# Nanobody design against a Flavobacteriales SnoaL-like protein

This site on a SnoaL-like domain-containing protein from Flavobacteriales mixes aromatic and aliphatic side chains with charged groups and exposed backbone. A binder has to cover the greasy surface without leaving buried polar groups unpaired.

Target sequence: MIQSVNGEVNNATLIQSVMSAYCRRLDLQQWEDWRFLMSDDATFEFENVEGQRIAYFNDPTEFIKVCIDHLKDTVTVHHLHNSEILSMDEGSAEVVWAMEDRLYFSKTDSREESYFHGYGHYHISFVKNTEKWLISKLKLKRVRMEQQ

Starting nanobody: QVQLQESGGGLVQAGGSLRLSCAASGRINSNYVMGWFRQAPGKEREFVAAISAADDETKYVDSVKGRFTISRDNSKNTVYLEMNSLKPEDTAVYYCGAMYSFFNNFPSERLYRYWGQGTQVTVSS

All structures and outcomes here are computed, with no laboratory measurement. Numbering is sequential along each chain and follows no antibody scheme. Each variant modifies the reference, the best binder so far.

1. CDR2 receives D to N at position 55, and CDR3 receives N to T at position 105. The old residues respectively hydrogen-bond to target Q52 and touch Q147. Predicted binding moves upward, making this the reference. Binder T105 keeps its partner, while N55 bonds to the backbone of target R53. An amide can donate a hydrogen bond where a carboxylate cannot, which may help, although neither replacement is isolated.

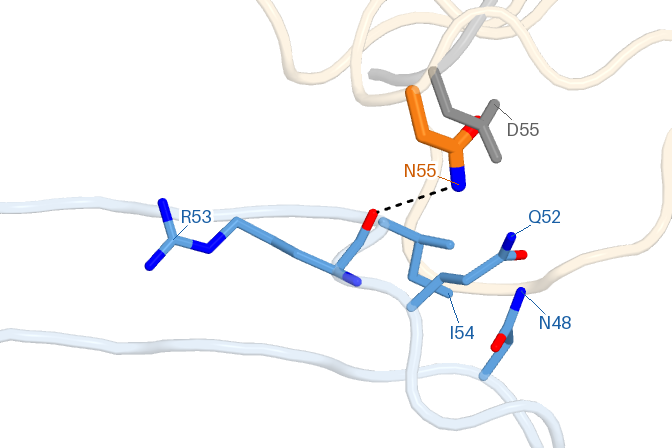
D to N at position 55 near target Q52 and R53, with the old side chain gray, the new orange and target residues blue. The close-ups each come from a single predicted structure, whose polar contacts are dashed; the description keeps to bonds found in a majority of the models.

2. The replacements are A to M at position 54 in CDR2, against target I54, and S to F at position 108 in CDR3, grazing target Q147. With these built in, the target is predicted to find a tighter partner, and both carry forward. Methionine lies along target R53 through Y56, and phenylalanine meets target F105 and Y115. Both plausibly bury surface that the small residues leave open.

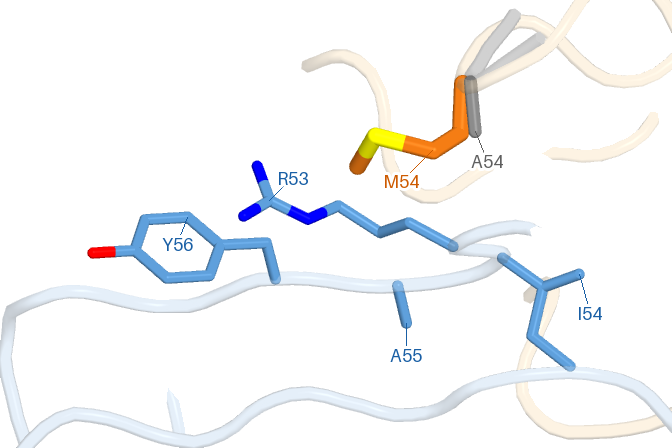
A to M at position 54, with target R53 through Y56.

3. CDR3 receives S to A at position 101 and R to G at position 110. Serine bonds to the target's I54 backbone; arginine contacts its F105 and pairs with E112. The changes are expected to weaken the complex greatly and are dropped. Both new residues only graze the target, and binder F108 loses its aromatic partners. Glycine may loosen the loop besides removing contacts.

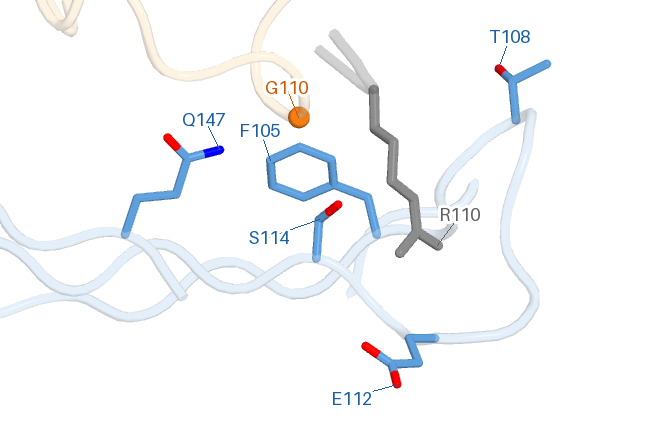
R to G at position 110, with target F105 and E112.

4. CDR3 takes F to T at position 103, N to G at position 104 and T to V at position 105. Phenylalanine touches target H70, L103 and F116, asparagine M145, and threonine Q147. For this binder, the set helps predicted binding and is kept. Binder T103 retains target F116, glycine contributes little contact, and valine covers target F116 and M145. Binder F108 gains target F116 and Q147, suggesting that smaller neighbours let the loop repack.

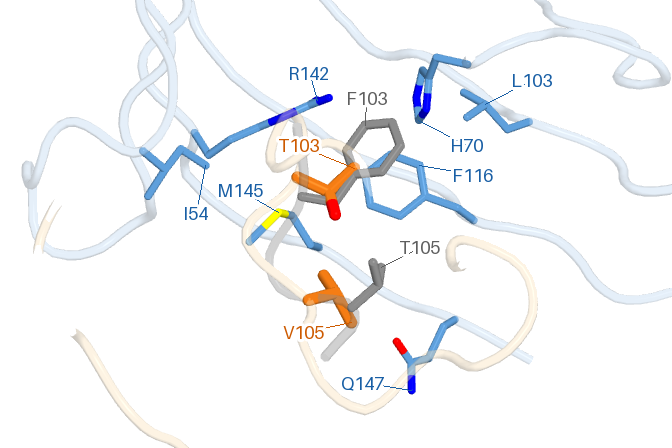
F to T at position 103 and T to V at position 105, with target F116 and M145.

5. This variant combines S to Y at position 101 with R to Q at position 110. The old residues bond to the target backbone at I54 and S106, respectively. Predicted binding heads sharply downward, so the reference stands. The new residues touch target I54 and F105 without those bonds, and binder Y100 loses target D69 and H70, perhaps because the added ring displaces the loop.

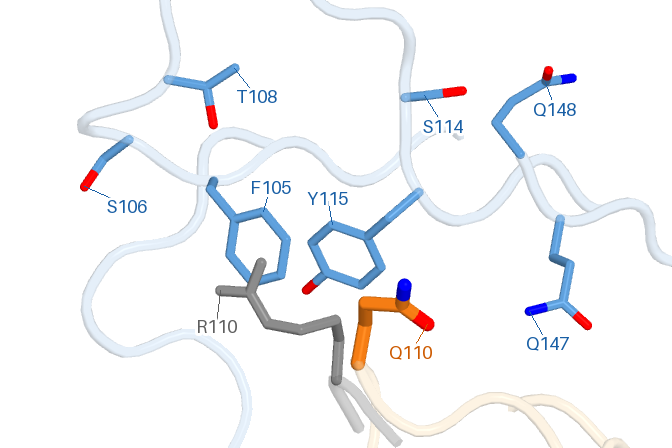
R to Q at position 110, with target F105 and S106.

6. N to V at position 31 in CDR1 accompanies M to F at position 54. Asparagine touches target A55 and F57 and bonds to the Y56 backbone; methionine covers target R53 through A55. The target should find this a much looser partner in the prediction, and it is discarded. Phenylalanine adds target Y56, but valine keeps only A55. Valine's inability to replace the amide's hydrogen bond is one likely cost.

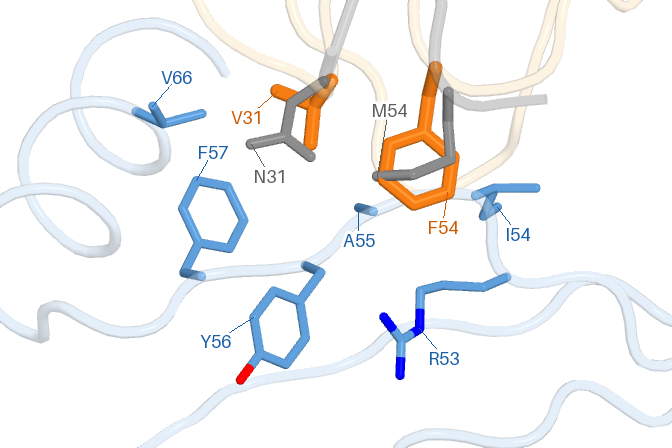
N to V at position 31 and M to F at position 54, with target R53 through F57.

7. The replacements are E to R at position 57 in CDR2, which skims target N48 and Q52, and L to F at position 111 in CDR3, against target F105. The pair is expected to weaken the complex greatly and is not kept. Arginine pairs with target E50 and bonds to Q52, while phenylalanine adds target Y115. Lost packing at binder V105 and F108 may outweigh these gains.

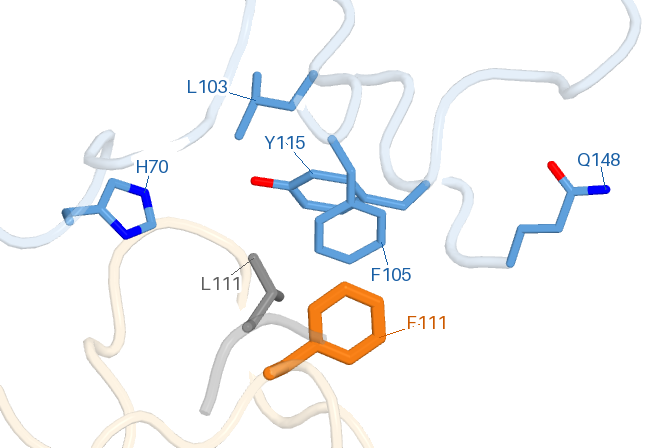
L to F at position 111, with target F105 and Y115.

8. N to F at position 31 and R to M at position 110 replace residues bonded to the target backbone at Y56 and S106. Together they severely hinder modelled binding, leaving the reference in place. The new side chains still touch target F57 and F105, but both bonds vanish. Nonpolar contact alone appears insufficient at one or both positions.

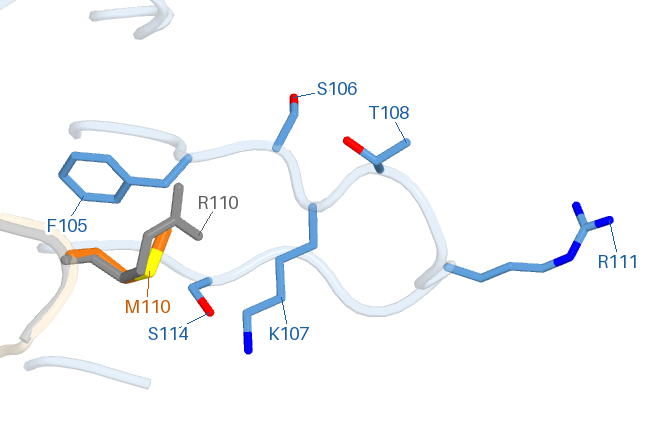
R to M at position 110, with target F105 and S106.

9. S to R at position 101 joins T to S at position 103. The old serine bonds to target I54, and threonine rests on target F116. The predicted direction is steeply downward, and both are dropped. Arginine touches target I54 without the bond, while binder positions 103 and 108 lose their packing against target F116. Crowding at 101 and a missing methyl at 103 could both contribute.

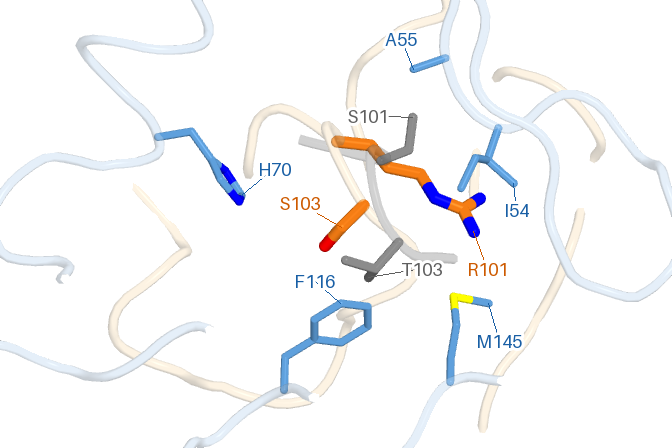
S to R at position 101 and T to S at position 103, with target I54 and F116.

10. R to Q at position 110 and L to Y at position 111 replace two residues against target F105. The target is predicted to find a looser partner, so neither stays. Tyrosine keeps that contact and bonds to the target's Y115 backbone; glutamine shifts to its S114 and lacks the S106 bond. That loss, with thinner packing elsewhere in CDR3, may explain the decline.

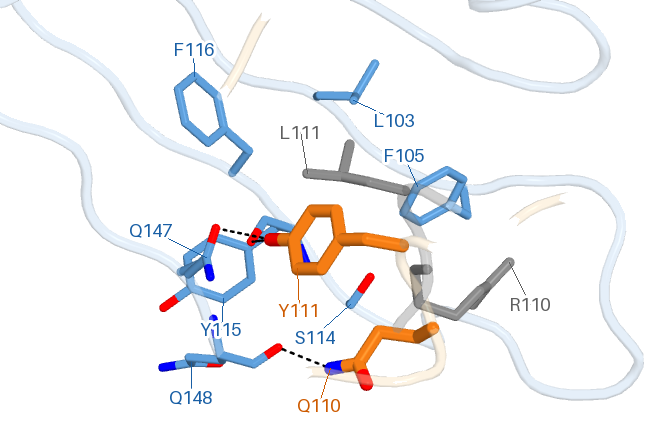
R to Q at position 110 and L to Y at position 111, with target F105, S114 and Y115.

11. This variant pairs M to F at position 54, along target R53 through A55, with R to Q at position 110, beside target F105 and S106. It is expected to weaken the complex and is set aside. The new residues add target Y56 and Y115, but the S106 bond disappears, and binder F108 and L111 leave target F105. Arginine may help hold this stretch of loop in place.

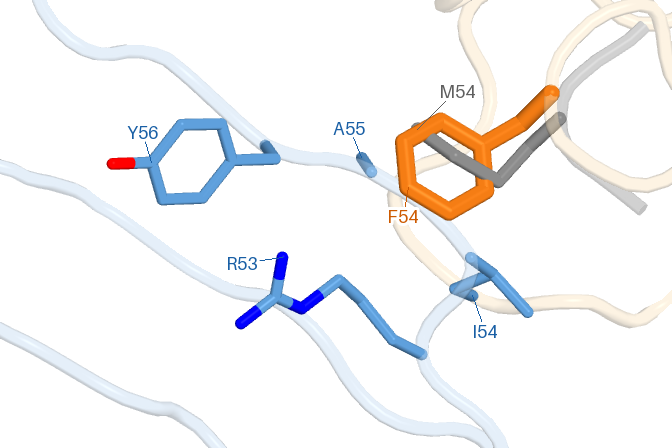
M to F at position 54, with target R53 through Y56.

12. CDR3 receives F to L at position 102 and P to D at position 107. Phenylalanine sits among target F46, F57, F63, V66 and H70; proline has no lasting contact. The pair helps predicted binding and becomes the reference. Leucine keeps target F46, F57 and H70, and aspartate bonds to target Q147. An easier fit, the new bond or a freer backbone could be responsible.

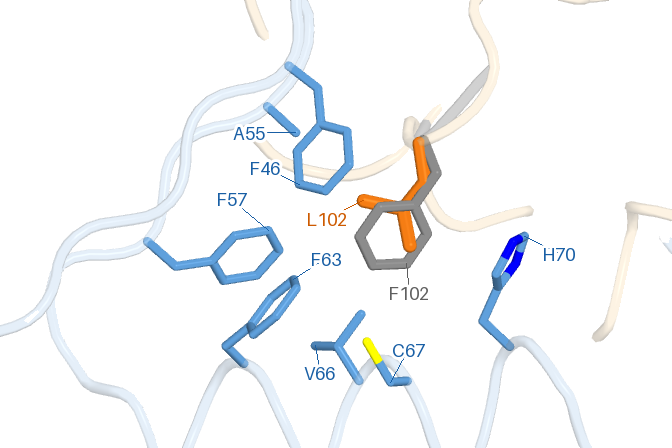
F to L at position 102, with target F46, F57 and H70.

13. L to Y at position 102 alters that same pocket residue, while G to F at position 104 replaces one that brushes target I54 and M145. Computed binding moves far downward, and the reference stands. Tyrosine touches target F46, C67 and H70, and phenylalanine spreads across a patch including target I54, F116 and M145. Binder Y100 and T103 lose packing, suggesting that the rings crowd their neighbours.

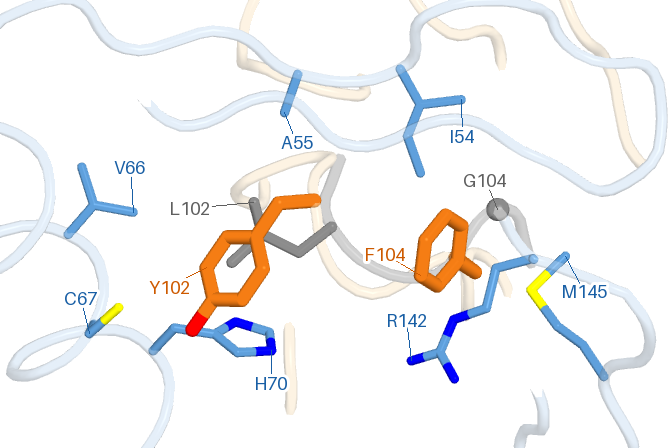
L to Y at position 102 and G to F at position 104, with target I54, H70 and M145.

14. S to I at position 52 in CDR2 joins E to S at position 57 and S to A at position 101. The first has no stable partner, the second bonds to target N48 near like-charged E50, and the third bonds to target I54. The target is predicted to find an essentially unchanged partner, so none is adopted. Both bonds disappear, but isoleucine and alanine rest against target I54, possibly compensating. Serine at 101 is thus dispensable in this setting.

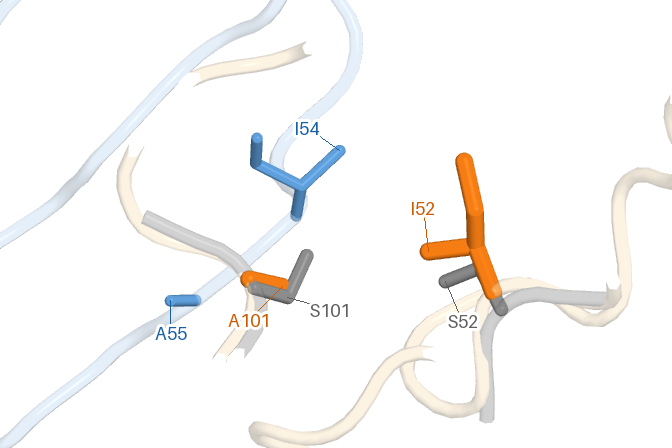
S to I at position 52 and S to A at position 101, with target I54 and A55.

15. S to I at position 52 now accompanies R to K at position 113, where the CDR3 arginine bonds to the target backbone at H70 and K72. The pair is expected to leave the complex about as strong, and the reference stays. Isoleucine reaches target I54 and lysine keeps the H70 bond. Added packing may offset the lost bonds to target K72 and, from binder N55, to target R53.

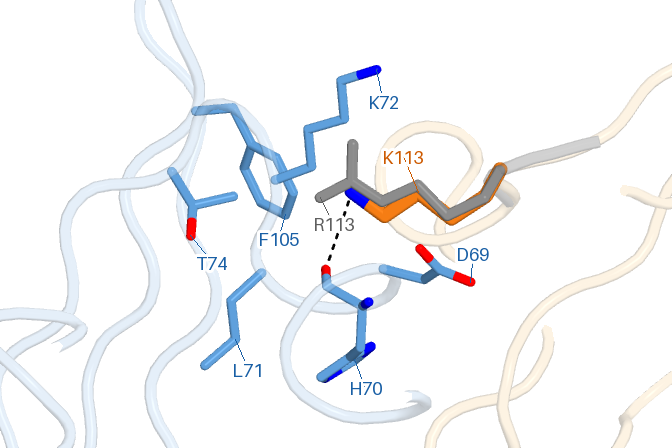
R to K at position 113, with target H70 and K72.

16. The replacements are M to A at position 54, along target R53 through Y56, and T to I at position 103, against target F116. They hinder predicted binding and are dropped. Isoleucine adds target H70, but alanine keeps only I54, and binder N55 loses its backbone partner. Reduced strand coverage is a plausible cause, though it is not isolated.

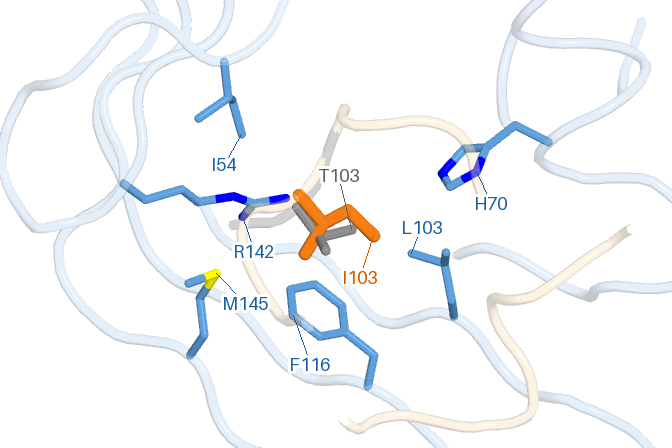
T to I at position 103, with target H70 and F116.

17. CDR3 takes Y to R at position 100, L to M at position 102 and F to L at position 108. Tyrosine contacts target V66, D69 and H70, leucine occupies the aromatic pocket, and phenylalanine spans the patch around target Y115. Predicted binding moves downward, and the reference holds. Arginine pairs with target E62 and methionine reaches more of the pocket, but binder L108 retains only target F105 and S114. Losing the rings may cost more than these gains repay.

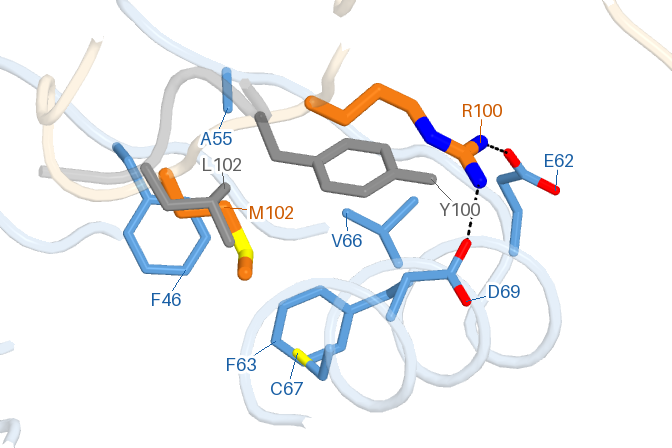
Y to R at position 100 and L to M at position 102, with target F46, E62 and D69.

The best design is variant 12, which also carries the replacements of variants 1, 2 and 4. It is predicted to bind far better than the start, with a confidently modelled interface.

Final nanobody: QVQLQESGGGLVQAGGSLRLSCAASGRINSNYVMGWFRQAPGKEREFVAAISAMNDETKYVDSVKGRFTISRDNSKNTVYLEMNSLKPEDTAVYYCGAMYSLTGVFDFERLYRYWGQGTQVTVSS

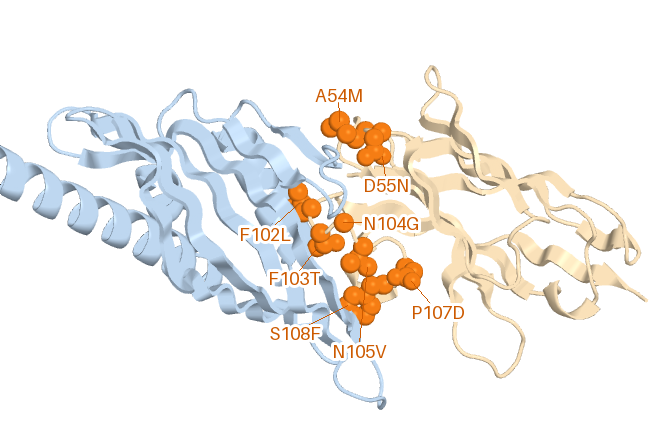
The final complex, with the target pale blue, the binder pale orange and side chains that differ from the start as orange spheres.

Along the target strand around I54, the predictions favor methionine at binder position 54, with compact hydrogen-bonding residues at 31, 55 and 101. Alanine at 101 is tolerated in one combination. Facing the target helix and aromatic pocket, they favor binder Y100 and L102, with a basic residue at 113.

Across the target's F105, F116 and Q147 surface, they favor the binder's small T103 and G104, nonpolar V105, polar D107 and aromatic F108, followed by R110 and L111. Every variant that replaces binder R110 fares worse, although none changes it alone.

The predictions argue against bulky side chains at binder positions 101 and 104, nonpolar ones at 31, and new contacts gained at the expense of existing CDR3 packing. Because the replacements come in groups, each of these preferences remains an inference.